# A nanobody against a BDI-0842-like domain

The target is a BDI-0842-like domain-containing protein from Bacteroidales, possibly a single domain of it.

Target sequence: MKKILLIILAISLFGCGGNKPSQEQKDKADRYVQSLVDADIGIYKGELTDANFLILAVDAYSGANFDAYARTYLEEAQGKGLEIKGVYIVDIKNCQFGDGWVSGDRIGKAFK

Starting nanobody: EVQLVESGGGLVQAGGFLRLSCELRGSSFGAYTVAWFRQAPGKEREFVAGMILNSKYAEFVKGRFTISRDNAKSTVYLQMSSLKPEDTAIYFCARQDTPRFSKDPSAYGYWGRGTQVTVSS

Here is the predicted structure of the unmutated complex.
Amino acid sequence: MKKILLIILAISLFGCGGNKPSQEQKDKADRYVQSLVDADIGIYKGELTDANFLILAVDAYSGANFDAYARTYLEEAQGKGLEIKGVYIVDIKNCQFGDGWVSGDRIGKAFK
Amino acid sequence: EVQLVESGGGLVQAGGFLRLSCELRGSSFGAYTVAWFRQAPGKEREFVAGMILNSKYAEFVKGRFTISRDNAKSTVYLQMSSLKPEDTAIYFCARQDTPRFSKDPSAYGYWGRGTQVTVSS
């Protein structure tokens, strides 16, 4: 039991030893997300997760390929100094947002 | 190389319908703003409609036109209804390399050659 617990803790420390975004990065992400919302381009919400993914909510339509949208926003966000691992797209009609997390199916993706 | 090819223009009577098409070649669509502009003789090019994830229209459109896309065909459409003589113009498809709307033609780096729309009284 103690050996298993130590293995789990060691794995957790290495796996969870990844860094949550700094407050500076959270603030940058909030400003970037607000700029997208303010642009009225079809992005309604966003969150920088504790795992360093930027997640953006759109009003999804059938047959759309959101991977290309995720790629574009990843490149723009990185050009503005966001230190993110990637961008996911979710459907505004089928997601929930919290502090550092977003639930819902990922309907688009792009990674660093 | 990115290429925009318009089609679907023609001569139509007032009150009529046309569907314009803009095929994007050499790139994918989904990340870039695509817009329709028009230019009547002696006038400047003016914004008609644009699309990213959502769509925007010039005020003169007043619900008569609808922009849409078919990603499988790399094509954007302008469905035009209730056409008026003042809609007579060359209609251009244009693409901007940022995910932002602009009504300014100078923001667009890629242009089609245009398709003529003529609406008779």

The site joins a target loop, D40 to I43, with a helix bearing Y69, R71, T72, Y73, E75 and E76. Target I41, G42, I43, V58 and the two tyrosines form a largely hydrophobic patch with acidic neighbours. The binder's CDR2 covers the patch and loop, while CDR1 and CDR3 meet the helix. Numbering is sequential along each chain and follows no antibody scheme.

All structures and binding outcomes here are computed predictions, and none is measured. Each candidate is made from the incumbent, the best design so far.

## CDR1 on the helix, CDR2 on the loop

Candidate 1 carries F29D, G30R and Y32F in CDR1 and is predicted to improve binding. Binder G30 offers only a backbone hydrogen bond to target Y69, whereas R30 lies against target R71 and E75 and forms a salt bridge with the latter. That pairing may outweigh repulsion from R71, though no mutation is isolated. Binder D29 grazes the helix, and the F32 backbone bonds to target Y69 as framework R69 lets go. Binder A31 and N71 gain hydrogen bonds to target T72 and G63, respectively. This becomes the incumbent.

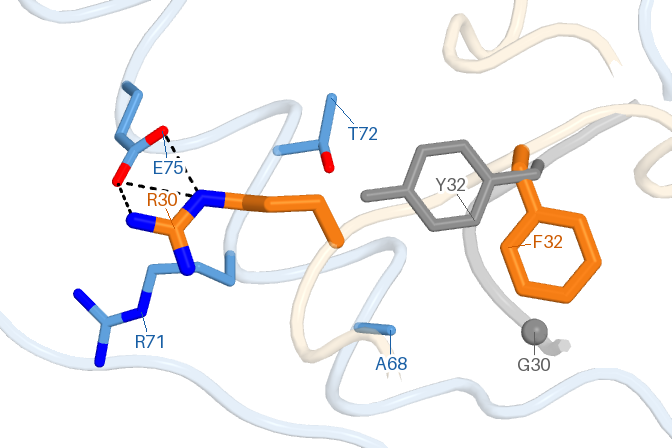
G30R and Y32F near target R71, T72 and E75, with the old binder laid onto the new pose, old side chains gray, new ones orange and target residues blue. Here and below, any dashes link polar atoms that lie close in one sampled model; only those that persist from model to model count as bonds in the text.

Candidate 2 introduces N54V and K56V in CDR2, and predicted affinity decreases sharply. Both original residues hydrogen-bond to the backbone of target D40, and the lysine also pairs with its charge. Valine side chains can do neither, which may be why the model finds no reliable placement for this binder.

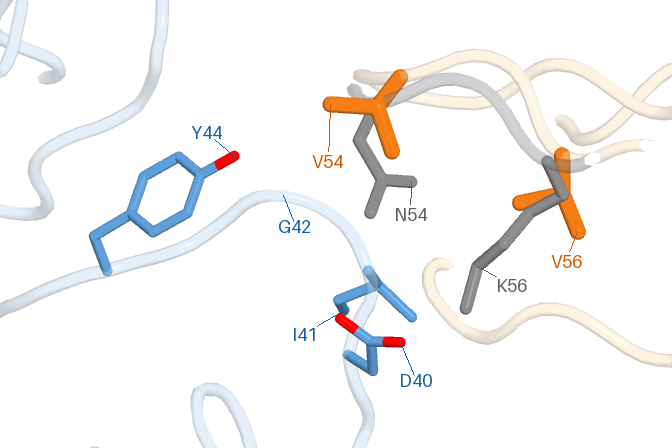
N54V and K56V beside target D40, I41 and G42.

With D29F and R30N in CDR1, candidate 3 is much less likely to bind, by the model. Binder F29 makes no lasting contact, and N30 only brushes target A68 and T72. The short, neutral asparagine cannot replace the salt bridge to target E75, a plausible source of the decline.

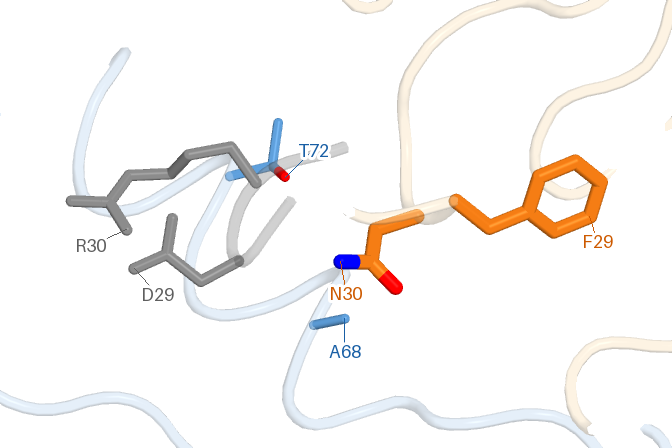
R30N and D29F near target A68 and T72, with the old binder laid onto the new pose.

## The hydrophobic patch and its acidic edge

Candidate 4, with I52Y and L53V in CDR2, is predicted to impair binding severely. In the incumbent, I52 rests on target I41, and L53 reaches target G42, I43, V58, F66, Y69 and Y73. The mutant has no dependable pose, so crowding by tyrosine and underfilling by valine remain conjectures.

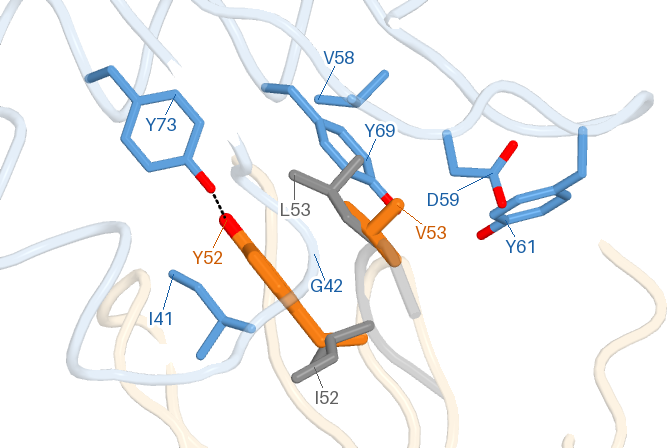
L53V and I52Y among target I41, V58, Y69 and Y73.

Candidate 5 spreads F32L, L53A and P99I over all three CDRs, and predicted affinity falls steeply. Beforehand, the binder's F32 backbone bonds to target Y69, L53 fills the patch, and P99 sits against target T72 and Y73. Afterwards the model cannot settle on a complex. Alanine may leave a cavity, and losing proline may loosen CDR3.

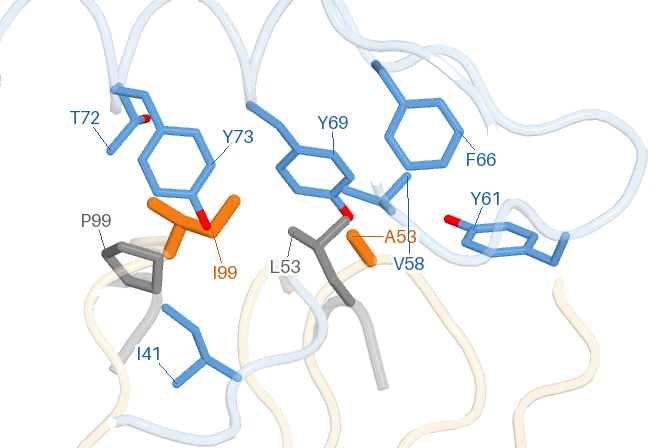
L53A and P99I with target V58, Y69, T72 and Y73.

Candidate 6 pairs I52L in CDR2 with Q96Y in CDR3 and is more likely to bind, by the model. Binder L52 keeps the contact with target I41 and adds packing and a backbone hydrogen bond to target Y69. Binder R100 and F101 also settle against target I41. Moving the side-chain branch away from the backbone may help CDR2 fit. Position 96 has no stable target contact in either form, but could act indirectly. Both mutations are carried forward.

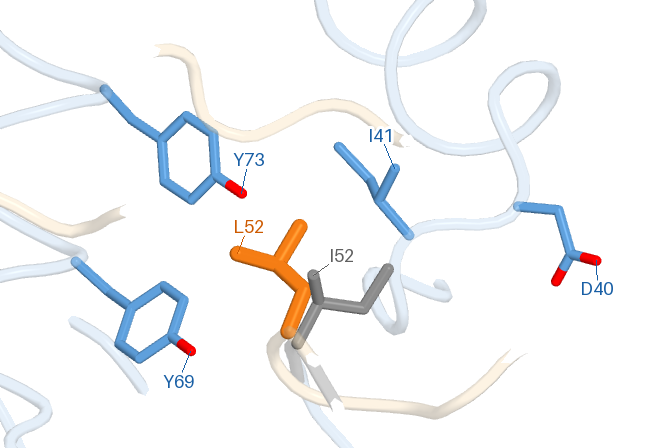
I52L beside target I41, Y69 and Y73.

In candidate 7, N54I and K56R greatly decrease predicted affinity. Binder I54 still touches target I41 and G42 but lacks asparagine's hydrogen bonds to target D40. Binder R56 keeps the salt bridge and adds bonds to the backbone of target A39 and D40. With so much retained, the contacts do not explain the size of the drop.

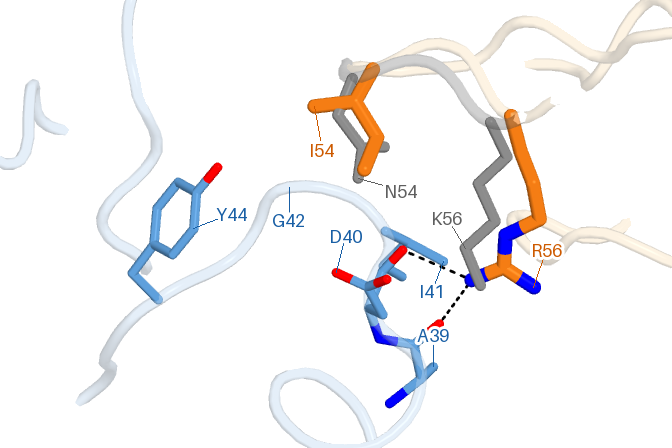
N54I and K56R along target A39, D40, I41 and G42.

Candidate 8 combines K56N with F101M in CDR3 and is far less likely to bind, by the model. Binder N56 merely skims target D40, without lysine's salt bridge, and M101 makes only glancing contact with target I41, where phenylalanine packed. The missing charge, the looser packing or both could be responsible.

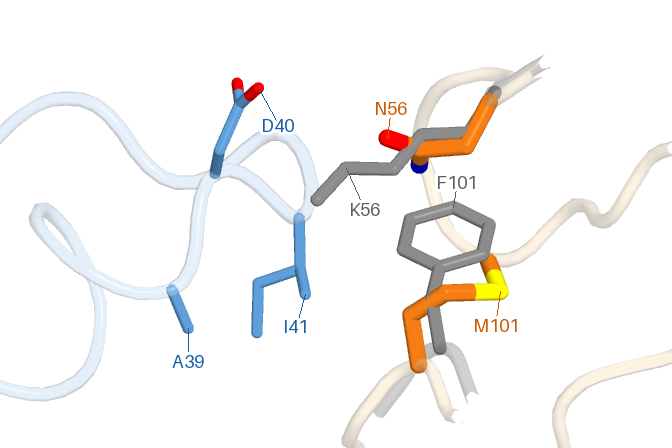
K56N and F101M near target A39, D40 and I41.

Candidate 9 brings L53I in CDR2 and T98S in CDR3, and predicted affinity increases. Binder I53 gives up target F66 and a backbone bond to target Y69 but gains target I43 and Y73. Nearby, binder M51 meets target Y61, N54 pairs backbone to backbone with target I41, and K56 bonds to the backbone of target D40. Isoleucine's shape may seat the whole loop better, although an indirect effect of position 98, which holds no steady contact, is possible. This is the new incumbent.

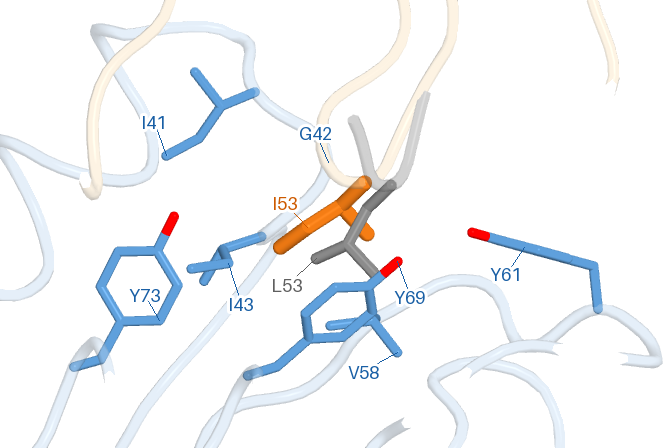
L53I among target G42, I43, V58, Y69 and Y73.

The mutations of candidate 10, D29N and L52P, are predicted to impair binding greatly. Binder position 29 stays at the margin of target A68 and R71. Binder P52 retains target I41 but loses the backbone bond to target Y69, while M51 and I53 part from target Y61 and Y73, respectively. Proline, rigid and lacking an amide hydrogen, probably disturbs CDR2.

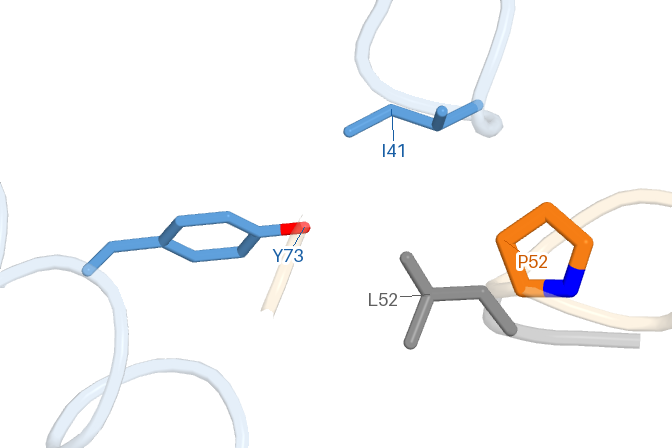
L52P beside target I41 and Y73.

Candidate 11 carries D29S, R30D and I53L and is much less likely to bind, by the model. Binder S29 gains a backbone bond to target N65, and L53 trades target Y73 for F66. Binder D30 hardly reaches the helix, and A31 loses target T72. Reversing the charge that paired with target E75 is a likely contributor.

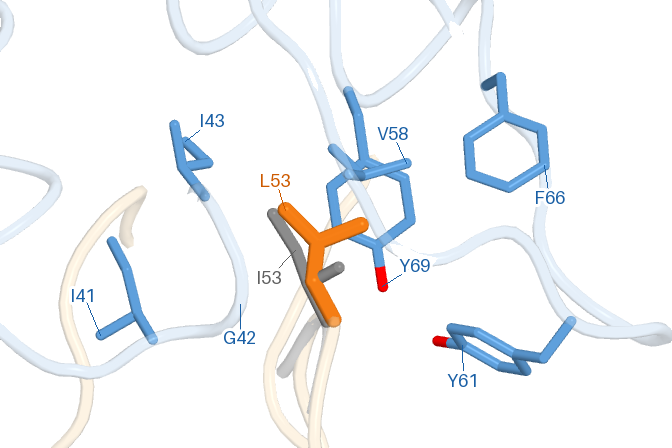
I53L among target I43, V58, F66 and Y69.

Candidate 12 restores two starting residues through L52I and I53L, and predicted affinity decreases. Binder position 52 keeps its contacts, L53 again exchanges target Y73 for F66, and M51 leaves target Y61. Since the residues are isomers, the result suggests that shape matters here as well as hydrophobicity.

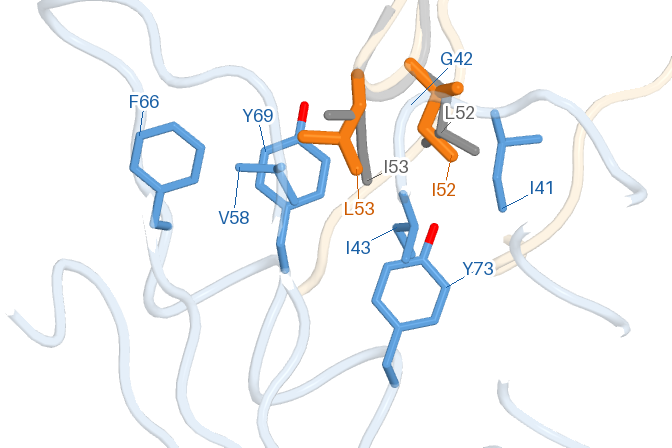
I53L and L52I with target I41, F66, Y69 and Y73.

## The target loop and its surroundings

With L52N, N54R and F101Y, candidate 13 shows a large decrease in predicted affinity. Binder N52 touches target Y69 but loses both the bond to it and the packing on target I41. Binder R54 lacks asparagine's hydrogen bonds to the loop, while Y101 remains peripheral. Binder I53 also loses target I43 and Y73, suggesting that CDR2 sits less snugly.

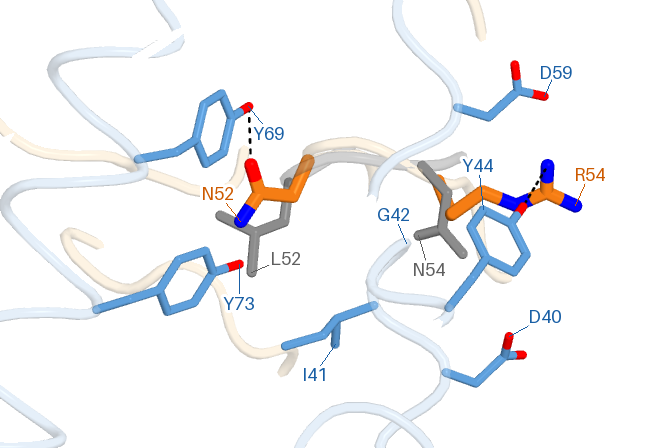
N54R and L52N near target D40, I41, G42 and Y69.

Candidate 14, bearing I53W and N54R, is predicted to impair binding. Binder W53 keeps isoleucine's partners, adds target I41, F66 and I89, and hydrogen-bonds to target Y73. Binder R54 exchanges its loop hydrogen bonds for a salt bridge with target D40. The added contacts may not repay the cost of fitting two bulky residues and losing the backbone pairing.

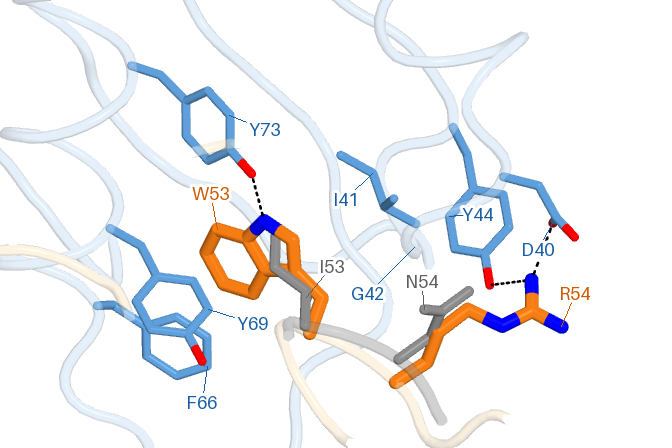
I53W and N54R with target D40, I41, F66 and Y73.

Candidate 15 has K56H in CDR2 and R100F in CDR3, and the model rates it far less likely to bind. Binder H56 keeps a bond to the backbone of target D40 but no salt bridge. Binder F100 lies against target L36, A39, I41 and E76, giving up arginine's bonds to target S35 and its salt bridge with E76. Packing appears to be a poor substitute for these charge pairs.

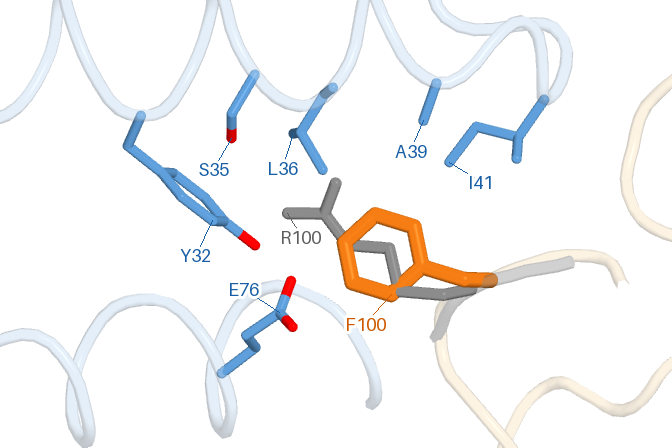
R100F among target S35, L36, A39, I41 and E76.

In candidate 16, D29P, I53T and P99I are predicted to impair binding severely. The incumbent's D29 is marginal, but I53 occupies the patch and P99 rests on target T72, Y73 and E76. No trustworthy pose emerges for the mutant. A small polar threonine in the patch, or loops reshaped by the proline changes, could account for this.

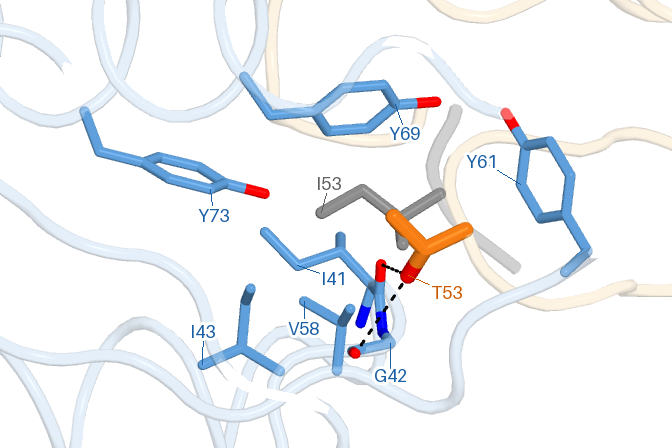
I53T among target I43, V58, Y69 and Y73.

Candidate 17 introduces D29A and N54M, and predicted affinity is essentially unchanged. Binder A29 grazes the helix as aspartate does. Binder M54 loses the bond to target D40 but preserves the backbone pairing with target I41 and the packing on I41 and G42. Neither original side chain therefore seems essential. The incumbent stays.

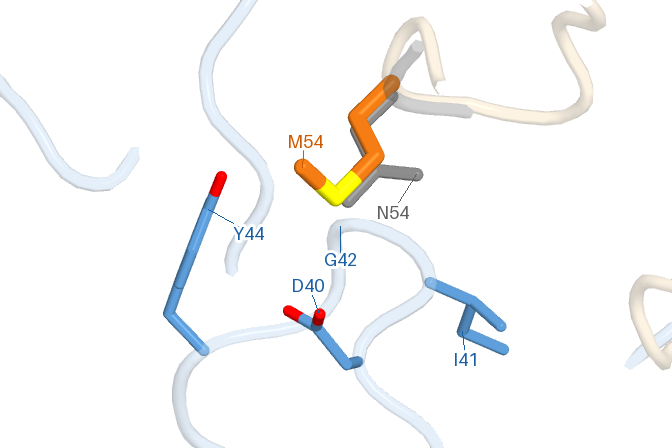
N54M beside target D40, I41, G42 and Y44.

## The whole interface

Candidate 9 is the best design overall, carrying F29D, G30R, Y32F, I52L, L53I, Q96Y and T98S. Its interface is modelled with confidence, and its predicted binding is far better than that of the starting nanobody.

Final sequence: EVQLVESGGGLVQAGGFLRLSCELRGSSDRAFTVAWFRQAPGKEREFVAGMLINSKYAEFVKGRFTISRDNAKSTVYLQMSSLKPEDTAIYFCARYDSPRFSKDPSAYGYWGRGTQVTVSS

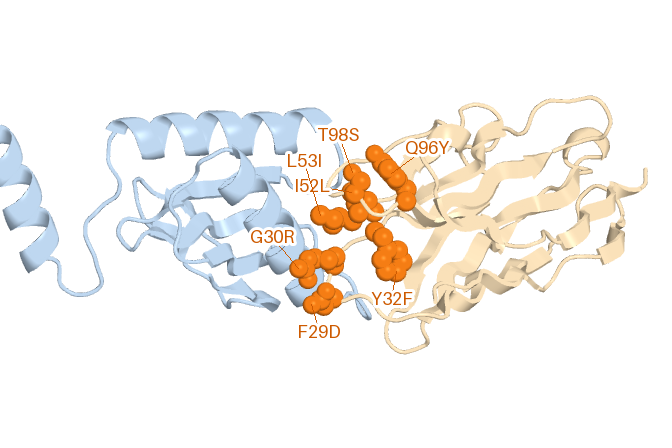
The final complex, with the target pale blue, the binder pale orange and side chains that differ from the start as orange spheres.

The predictions favor a centre of medium-sized aliphatic side chains: binder L52 against target I41, and I53 in the patch around target V58, Y69 and Y73. Binder position 54 can be asparagine or methionine, both of which pair with the backbone of target I41, and P99 packs along the helix. Around this centre they favor positive charges facing the target's acids, with binder R30 at E75, K56 at D40 and R100 at E76. Charge alone may not suffice, since the candidate with arginine at 56 also fares poorly.

The predictions disfavor candidates that remove those charges, put proline, asparagine or tyrosine at binder position 52, shrink or greatly enlarge position 53, or replace P99 with isoleucine. Because the mutations come in groups, each preference is an inference from combined changes.